Substitutions in a minibinder against a betaproteobacterial PEP-CTERM sorting domain-containing protein

A surface with few charges offers a binder little electrostatic guidance, and any polar group buried there must be compensated for the water it loses. A site on a PEP-CTERM sorting domain-containing protein from Betaproteobacteria posed this problem, mixing small polar residues with nonpolar ones across strands and loops. All structures and binding outcomes below were computed, and none was measured.

Target sequence: MKKQLLALSLVALAGGAQAATISFSDSYGLATTNWSQELTLQKFDTTLGHLNSVTFNYGGDVLTTLRVESLDATSSTITATSGAALIFGGPLSQTLSIGGSGNILLSAFDGIIDFGGTSGAIVGPFSASKSETLTLLNALSAFQGLDTYGITVNAQGQTSASGAGNLLTQVSTAALAQITVTYDYSTTTVPEPASMALVGLGMMGLAAIRRRK

Starting binder, 68 residues: DKYFFDNRIILKLDSVSPRMLEILEQVIEFFERNYSSRSRFEIEIDDDDDYLEFYFDDDGRLKFKFRR

Predicted complex (target, then binder):
């Protein structure tokens, strides 16, 4: 009696949800700042299953060139920062500052504005990238449907240069923004090999109980 | 073709002297040589109440004026 109950306990059919993902992406750029664009993403189609989480990977790239000419009569060290801010709206509500900074030693103005010689410098072009993730586990209904939704991104140049009292700075900055949304969901599937193995083990257990003699 | 992206031009001056006015002429010549009348730029002087506004006249020449 107890052995038969244990064997029956081993005949448990695993009806299982399978974890799955699907992703969609959109991007804009590389384009000269400043700009505002709406990135468009597909919602999760609930005929695929039950949505468990929404993960956004978002960020971008910046390409920037900085040109400086000191107009001072003495040498100076220029501290310069160049890049862009990507301001993501909607469910993200995040700002990413992407760029770089450095120091440039410039001599007294050499009499020629060319961003060269001893009083000038050209830094770049150089690139920088940043990305972040955000995972949502609750209040997911806004991301379900057969239609799309938008996330507005604003790209704004961010440049500063200091260290000389008389300084000519020219900046060229372009930015690209990207968003990838990944939906983690559960499907209701007929379990294939594992379900069959479990049924088989249960049937073998029943047979083992009855083989007493 | 050069992939030169023209976002912003910043000219910082701590004072306006005869020497600096001479340099401003060189700045104007540089802008006229390298930028078109459709370029956008602002100039900041290191004095909160003053700045230079640059503009193109009817002949396409780059000019400036002080504004408060």
């Amino acid at each position: 009696m107890k052995k038969q109950l244990l064997a029956l306990s081993l005949v448990a059919l695993a009806g299982g949800a399978q974890a799955a993902t699907i992703s969609f992406s959109d991007s804009y750029g590389l384009a000269t700042t400043n700009w505002s664009q709406e990135l468009t993403l597909q919602k999760f189609d609930t005929t695929l299953g039950h949505l468990n989480s929404v993960t956004f990977n978002y960020g971008g790239d910046v390409l920037t060139t900085l040109r400086v000419e000191s107009l001072d009569a003495t040498s100076s060290t220029i501290t310069a920062t160049s890049g862009a801010a990507l301001i993501f709206g909607g469910p993200l509500s995040q700002t990413l500052s992407i760029g770089g900074s450095g120091n440039i030693l410039l001599s007294a103005f050499d009499g020629i504005i060319d961003f060269g010689g001893t009083s000038g410098a050209i830094v770049g072009p150089f690139s920088a990238s940043k990305s972040e993730t955000l995972t949502l586990l609750n209040a997911l209904s806004a991301f379900q449907g057969l239609d799309t939704y938008g996330i507005t991104v604003n790209a704004q140049g961010q440049t500063s240069a200091s260290g000389a009292g008389n300084l000519l700075t020219q900046v060229s900055t372009a930015a690209l923004a990207q968003i990838t949304v990944t939906y983690d969901y559960s499907t209701t599937t007929v379990p294939e090999p594992a379900s069959m193995a479990l049924v088989g083990l249960g049937m073998m257990g029943l047979a083992a109980i009855r083989r007493r003699k | 073709d050069k992939y030169f992206f023209d976002n912003r031009i910043i000219l910082k001056l701590d004072s306006v002297s005869p020497r600096m006015l001479e340099i401003l002429e060189q700045v104007i010549e540089f802008f006229e040589r390298n930028y078109s009348s459709r370029s956008r730029f602002e100039i900041e002087i290191d004095d909160d109440d003053d700045y230079l506004e640059f503009y193109f006249d009817d002949d396409g020449r780059l000019k400036f004026k002080f504004r408060r």

The starting binder, which had no reliable modelled pose, served as the first lead. A script chose the substitutions, and each mutant was built from and compared with the current lead.

(1) With F5Y/I9V, the binder was predicted to hold the target about as firmly as before. Adding a hydroxyl at loop position 5 and trimming a methyl group from position 9, in the first strand, left the pose unresolved. The lead was unchanged.

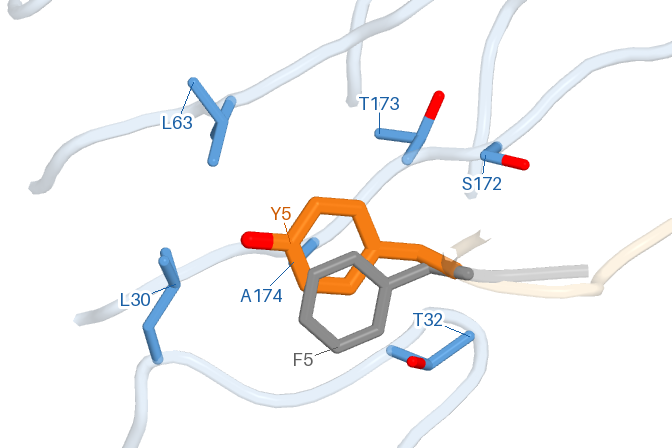
F5Y near target T32, S172 and T173, with the old side chain in gray, the new one in orange and target residues in blue. These views use one predicted model apiece and draw its polar contacts as dashes; only those that persist from model to model count as bonds in the text.

(2) The F4P/F5Y/R8E/L13P mutant was predicted to be less able to bind and was discarded. No dependable pose was available to explain this. Proline lacks a backbone NH, however, and may have disturbed the binder's first strand at position 13 or its loop at position 4.

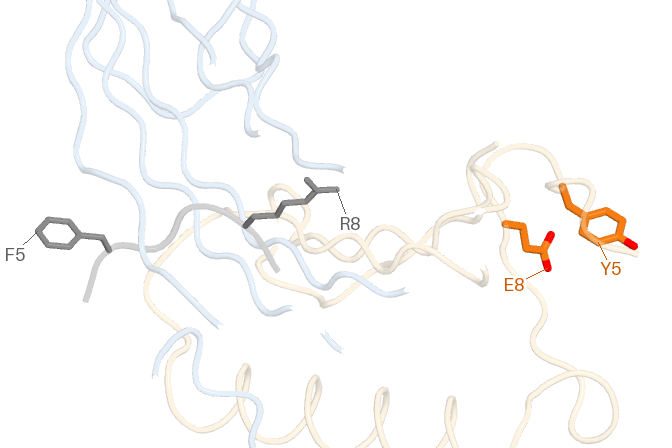
F5Y and R8E, with the old binder overlaid on the new pose and no target residue close enough to draw.

(3) For N7W/L11W/D14W/F30L, the computed verdict was an impaired binder. Tryptophans in and just beyond the first strand, together with a smaller residue in the first helix, still gave no settled pose, so contacts offered no explanation. The starting design remained the lead.

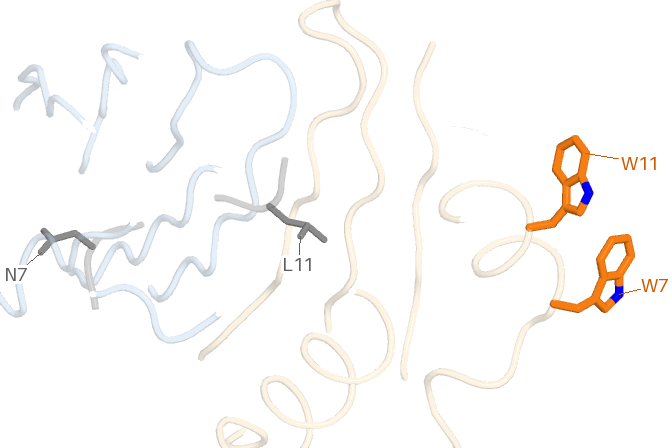
N7W and L11W, with the old binder overlaid on the new pose and no target residue within drawing range.

(4) With R8E/F56Y, the modelled binder held the target more firmly and became the lead. A pose emerged in which binder E8 formed a backbone hydrogen bond with target V171, as in β-strand pairing, while Y56, in the third strand, made no stable target contact. A backbone bond does not require glutamate, and R8E had also been present in mutant 2, so neither substitution could be credited alone.

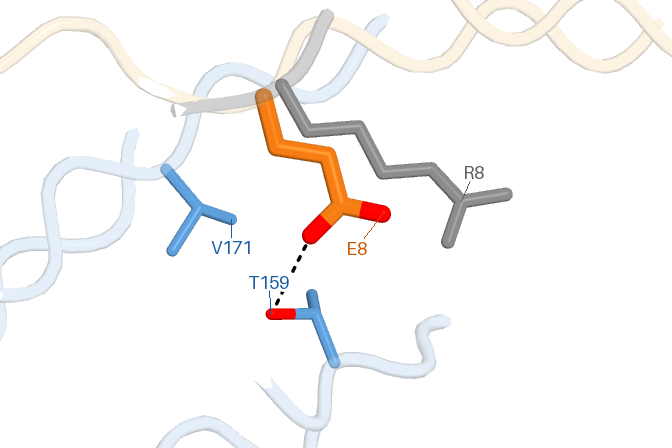
R8E beside target T159 and V171.

(5) The F5Y/I45V mutant was expected to bind better and was carried forward. Binder F5 had packed against target T32, whereas Y5 only grazed it, and position 45, in the second strand, had no persistent target contact before or after. Binder E8 gained packing against target V171, but these small changes did not clearly explain the improvement.

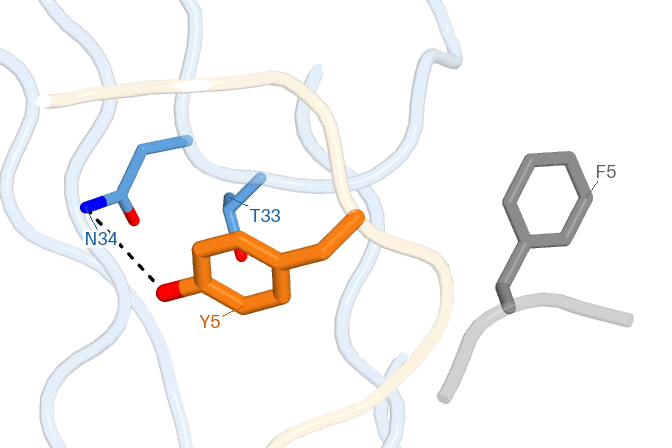
F5Y near target T33 and N34, with the old binder overlaid on the new pose.

(6) F4L/Y5S/I10Q/L13I was assessed computationally as an improved binder and became the lead. In place of the light touch of F4 on target T32, binder L4 packed against target T159 and T169 and bonded backbone to backbone with T159. Threonine's methyl group makes it a plausible partner for leucine. Binder S5 exchanged a glancing contact with target T32 for packing on T33, while binder Y3 gained target Q158 and S160.

In the strand, binder Q10 kept the backbone bond to target T169 but lost packing on T159, and I13 only brushed target N166, against which L13 had packed. The better-seated N-terminal loop probably outweighed these losses.

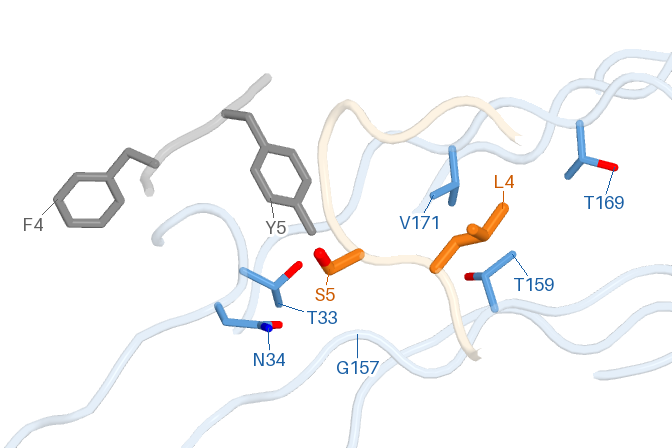
F4L and Y5S near target T33, T159, T169 and V171, with the old binder overlaid on the new pose.

(7) With E8D/K12T/I13M/R19D, the predicted hold was far weaker, and the lead stood. Binder positions 8 and 12 kept their backbone bonds to target V171 and L167, and M13 remained marginal. However, T12 lost the lysine's hydrogen bond to the target A161 backbone, and D19, in the first helix, lost the arginine's bonds to the backbone of target L71 and D72. Long cationic donors can reach carbonyl oxygens, which these replacements were apparently ill-suited to do. Binder L4 also loosened.

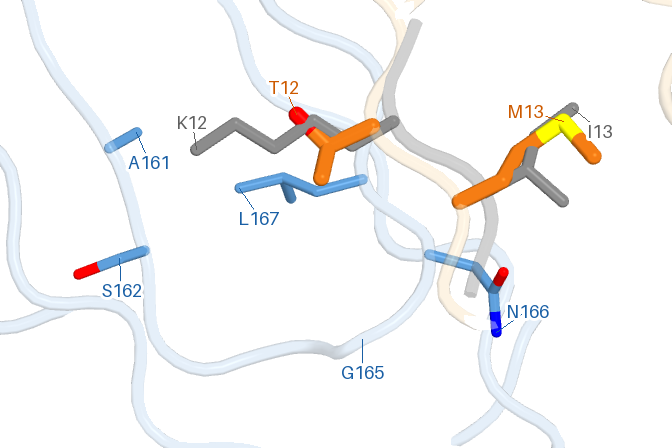
K12T and I13M near target A161, G165, N166 and L167.

(8) The S5Y/I9V mutant was predicted to be much less able to bind and was rejected. Binder Y5 lost the contact with target T33, and V9 only skimmed target L168 and Q170, against which I9 had packed. Binder Y3 lost its packing and L4 its backbone bond. The strand and loop may have loosened together, although the substitutions were not tested separately.

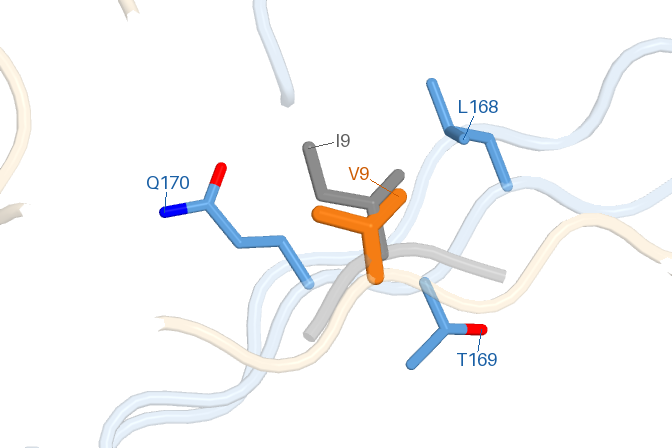
I9V facing target L168, T169 and Q170.

(9) For S5Y/I9V/Q10I, the modelled verdict was an impaired binder, and the lead was retained. The same loop contacts disappeared, but binder V9 packed on target Q170, and I10 added packing on target T159 while keeping the backbone bond to T169. The decline was milder than in mutant 8, which differed only at position 10, suggesting that isoleucine partly compensated.

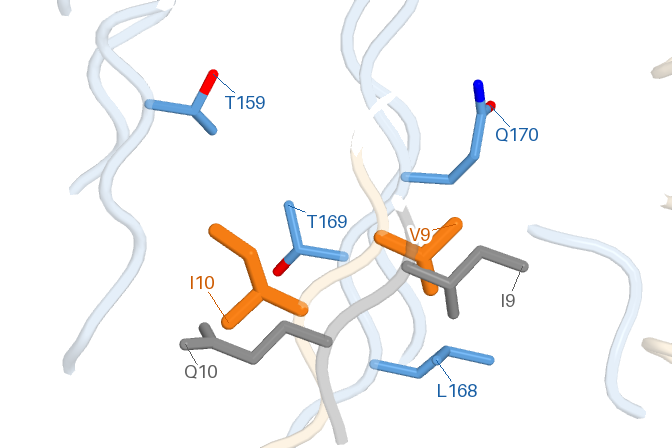
Q10I and I9V beside target T159, L168, T169 and Q170.

(10) With D14E/V27P/Y35R, the binder was expected to hold the target less firmly and was set aside. Binder E14 no longer sat near the like charge of target D72, but it lost the aspartate's side-chain bond to target N166. Binder P27 added target L71 to its packing on I113, although proline may have distorted the helix, and loop residue R35 lost the tyrosine's faint contact with target Q170. Binder K12 and R19 also lost side-chain hydrogen bonds, leaving several possible causes.

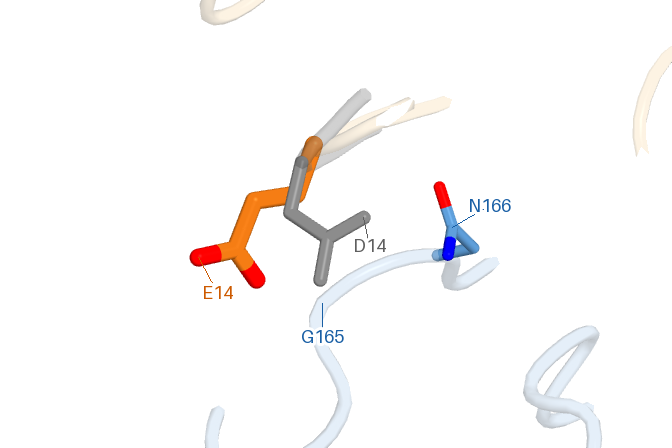
D14E beside target G165 and N166.

(11) The L4S/R19H/F30Y mutant was computed to be far less able to bind and was dropped. Binder S4 lost hold of target T159 and T169, and H19 lost the arginine's contacts with target L71, D72 and A73. Binder Y30 packed on target I113 and F115 just as F30 had, so the shortened side chains at positions 4 and 19 were the likelier causes.

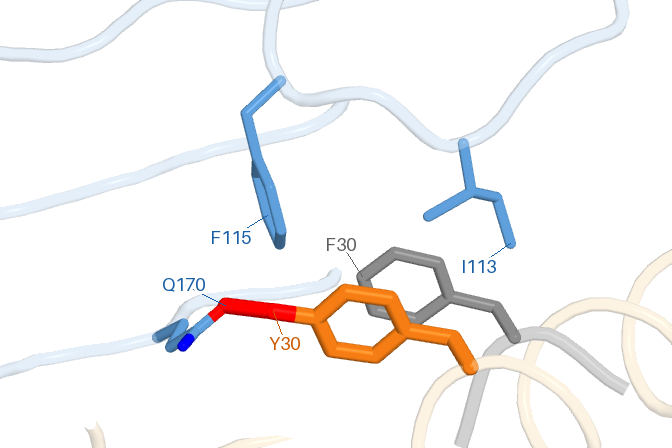
F30Y near target I113, F115 and Q170.

(12) L4Y/S15A was predicted to be a severely impaired binder, leaving the lead in place. Binder Y4 kept none of the leucine's contacts, and its loop neighbours lost target S160 and T33. A15, in the loop after the strand, gave up only a slight contact with target N166. A poor fit of the aromatic ring against the target threonines seemed the more probable cause.

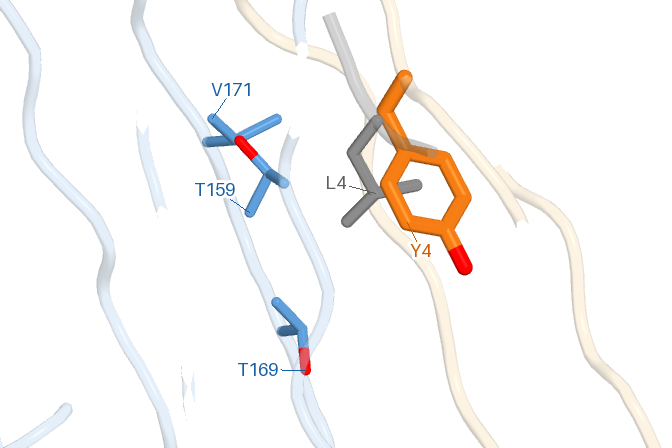
L4Y near target T159, T169 and V171.

(13) With S5L/D6Q/M20I, the modelled hold weakened, and the mutant was not kept. Binder D6 had packed on target T32, T33 and T173 and hydrogen-bonded to the latter two, whereas Q6 made only glancing contacts and L5 lost T33. In the helix, binder I20 preserved packing on target N166, and Q26 gained bonds to the backbone of target G111 and I113. These gains apparently did not offset the loosened loop.

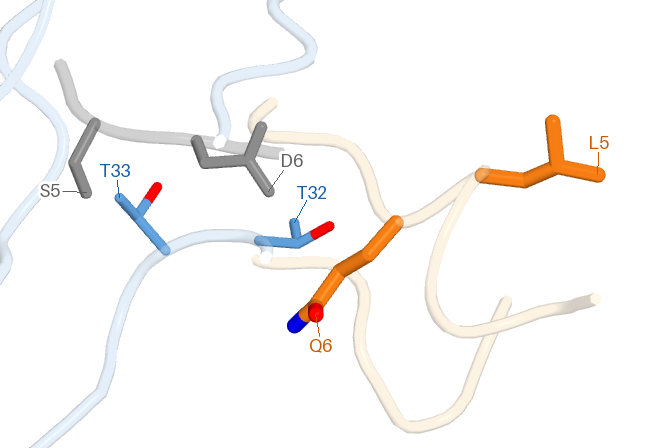
D6Q and S5L near target T32 and T33, with the old binder overlaid on the new pose.

(14) The L4M/D14T mutant was expected to bind far less well and was discarded. Binder M4 kept the leucine's contacts and added target V171. T14 lost the backbone pairing with target G165 and the side-chain bond to N166, while binder R19 lost its bond to target D72. As in mutant 10, the loss accompanied replacement of D14, suggesting that its geometry outweighed the nearby like charge.

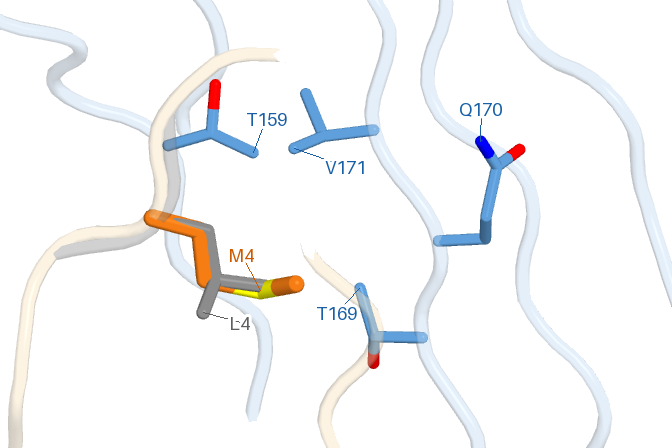
L4M among target T159, T169, Q170 and V171.

(15) For S5Y/S17T/V27I, the computed verdict was an improved binder, which became the lead. The pose shifted: binder Y5 left target T33 and only brushed T32 and S172, Y3 and L4 lost contacts, and loop position 17 remained without a stable target partner. In the helix, binder I27 added target L168 to the valine's packing on I113, F31 gained target F115 and L168, and Q26 bonded to the target G111 backbone. Since S5Y had also appeared in weaker mutants, fuller hydrophobic packing by the helix was the likelier explanation.

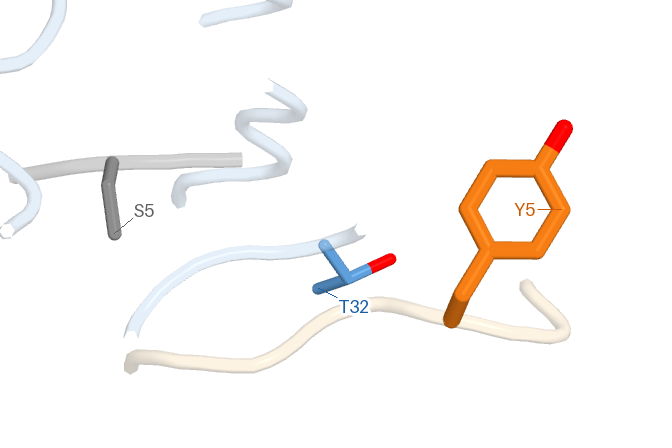
S5Y near target T32, with the old binder overlaid on the new pose.

Mutant 15 was the best design overall, with a confidently modelled interface and far better predicted binding than the start. It carried F4L/F5Y/R8E/I10Q/L13I/S17T/V27I/I45V/F56Y.

Final sequence: DKYLYDNEIQLKIDSVTPRMLEILEQIIEFFERNYSSRSRFEIEVDDDDDYLEFYYDDDGRLKFKFRR

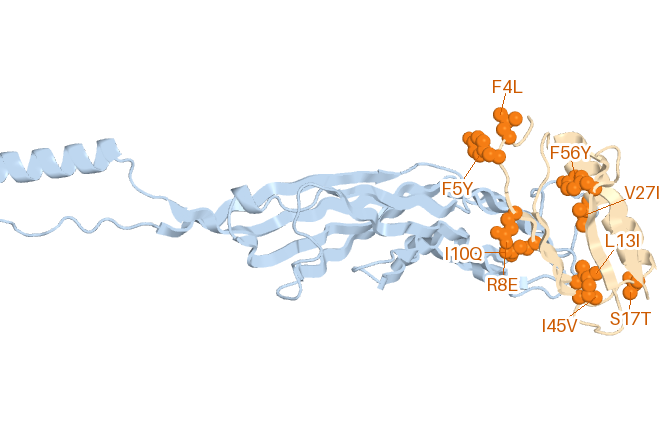
The final complex, with the target in pale blue, the binder in pale orange and side chains differing from the start as orange spheres.

The predictions favoured a binder strand pairing through the backbone of positions 8, 10 and 12 with target V171, T169 and L167, with nonpolar I9 and L11 covering target Q170 and L168. Beyond the strand, they favoured aspartate at binder position 14, bonded to target N166. They also favoured a helix presenting large hydrophobic side chains (I23, I27, F30 and F31) to target L71, F109, I113, F115 and L168, with binder Q26 bonded to the G111 backbone.

Binder L4, D6 and R19 appeared useful in the earlier pose but were not among the final contacts. Because substitutions came in groups, the warnings remained tentative: the predictions disfavoured replacing D14 or R19, shortening I9 or K12, placing serine or tyrosine at position 4, and introducing proline into the strand or helix.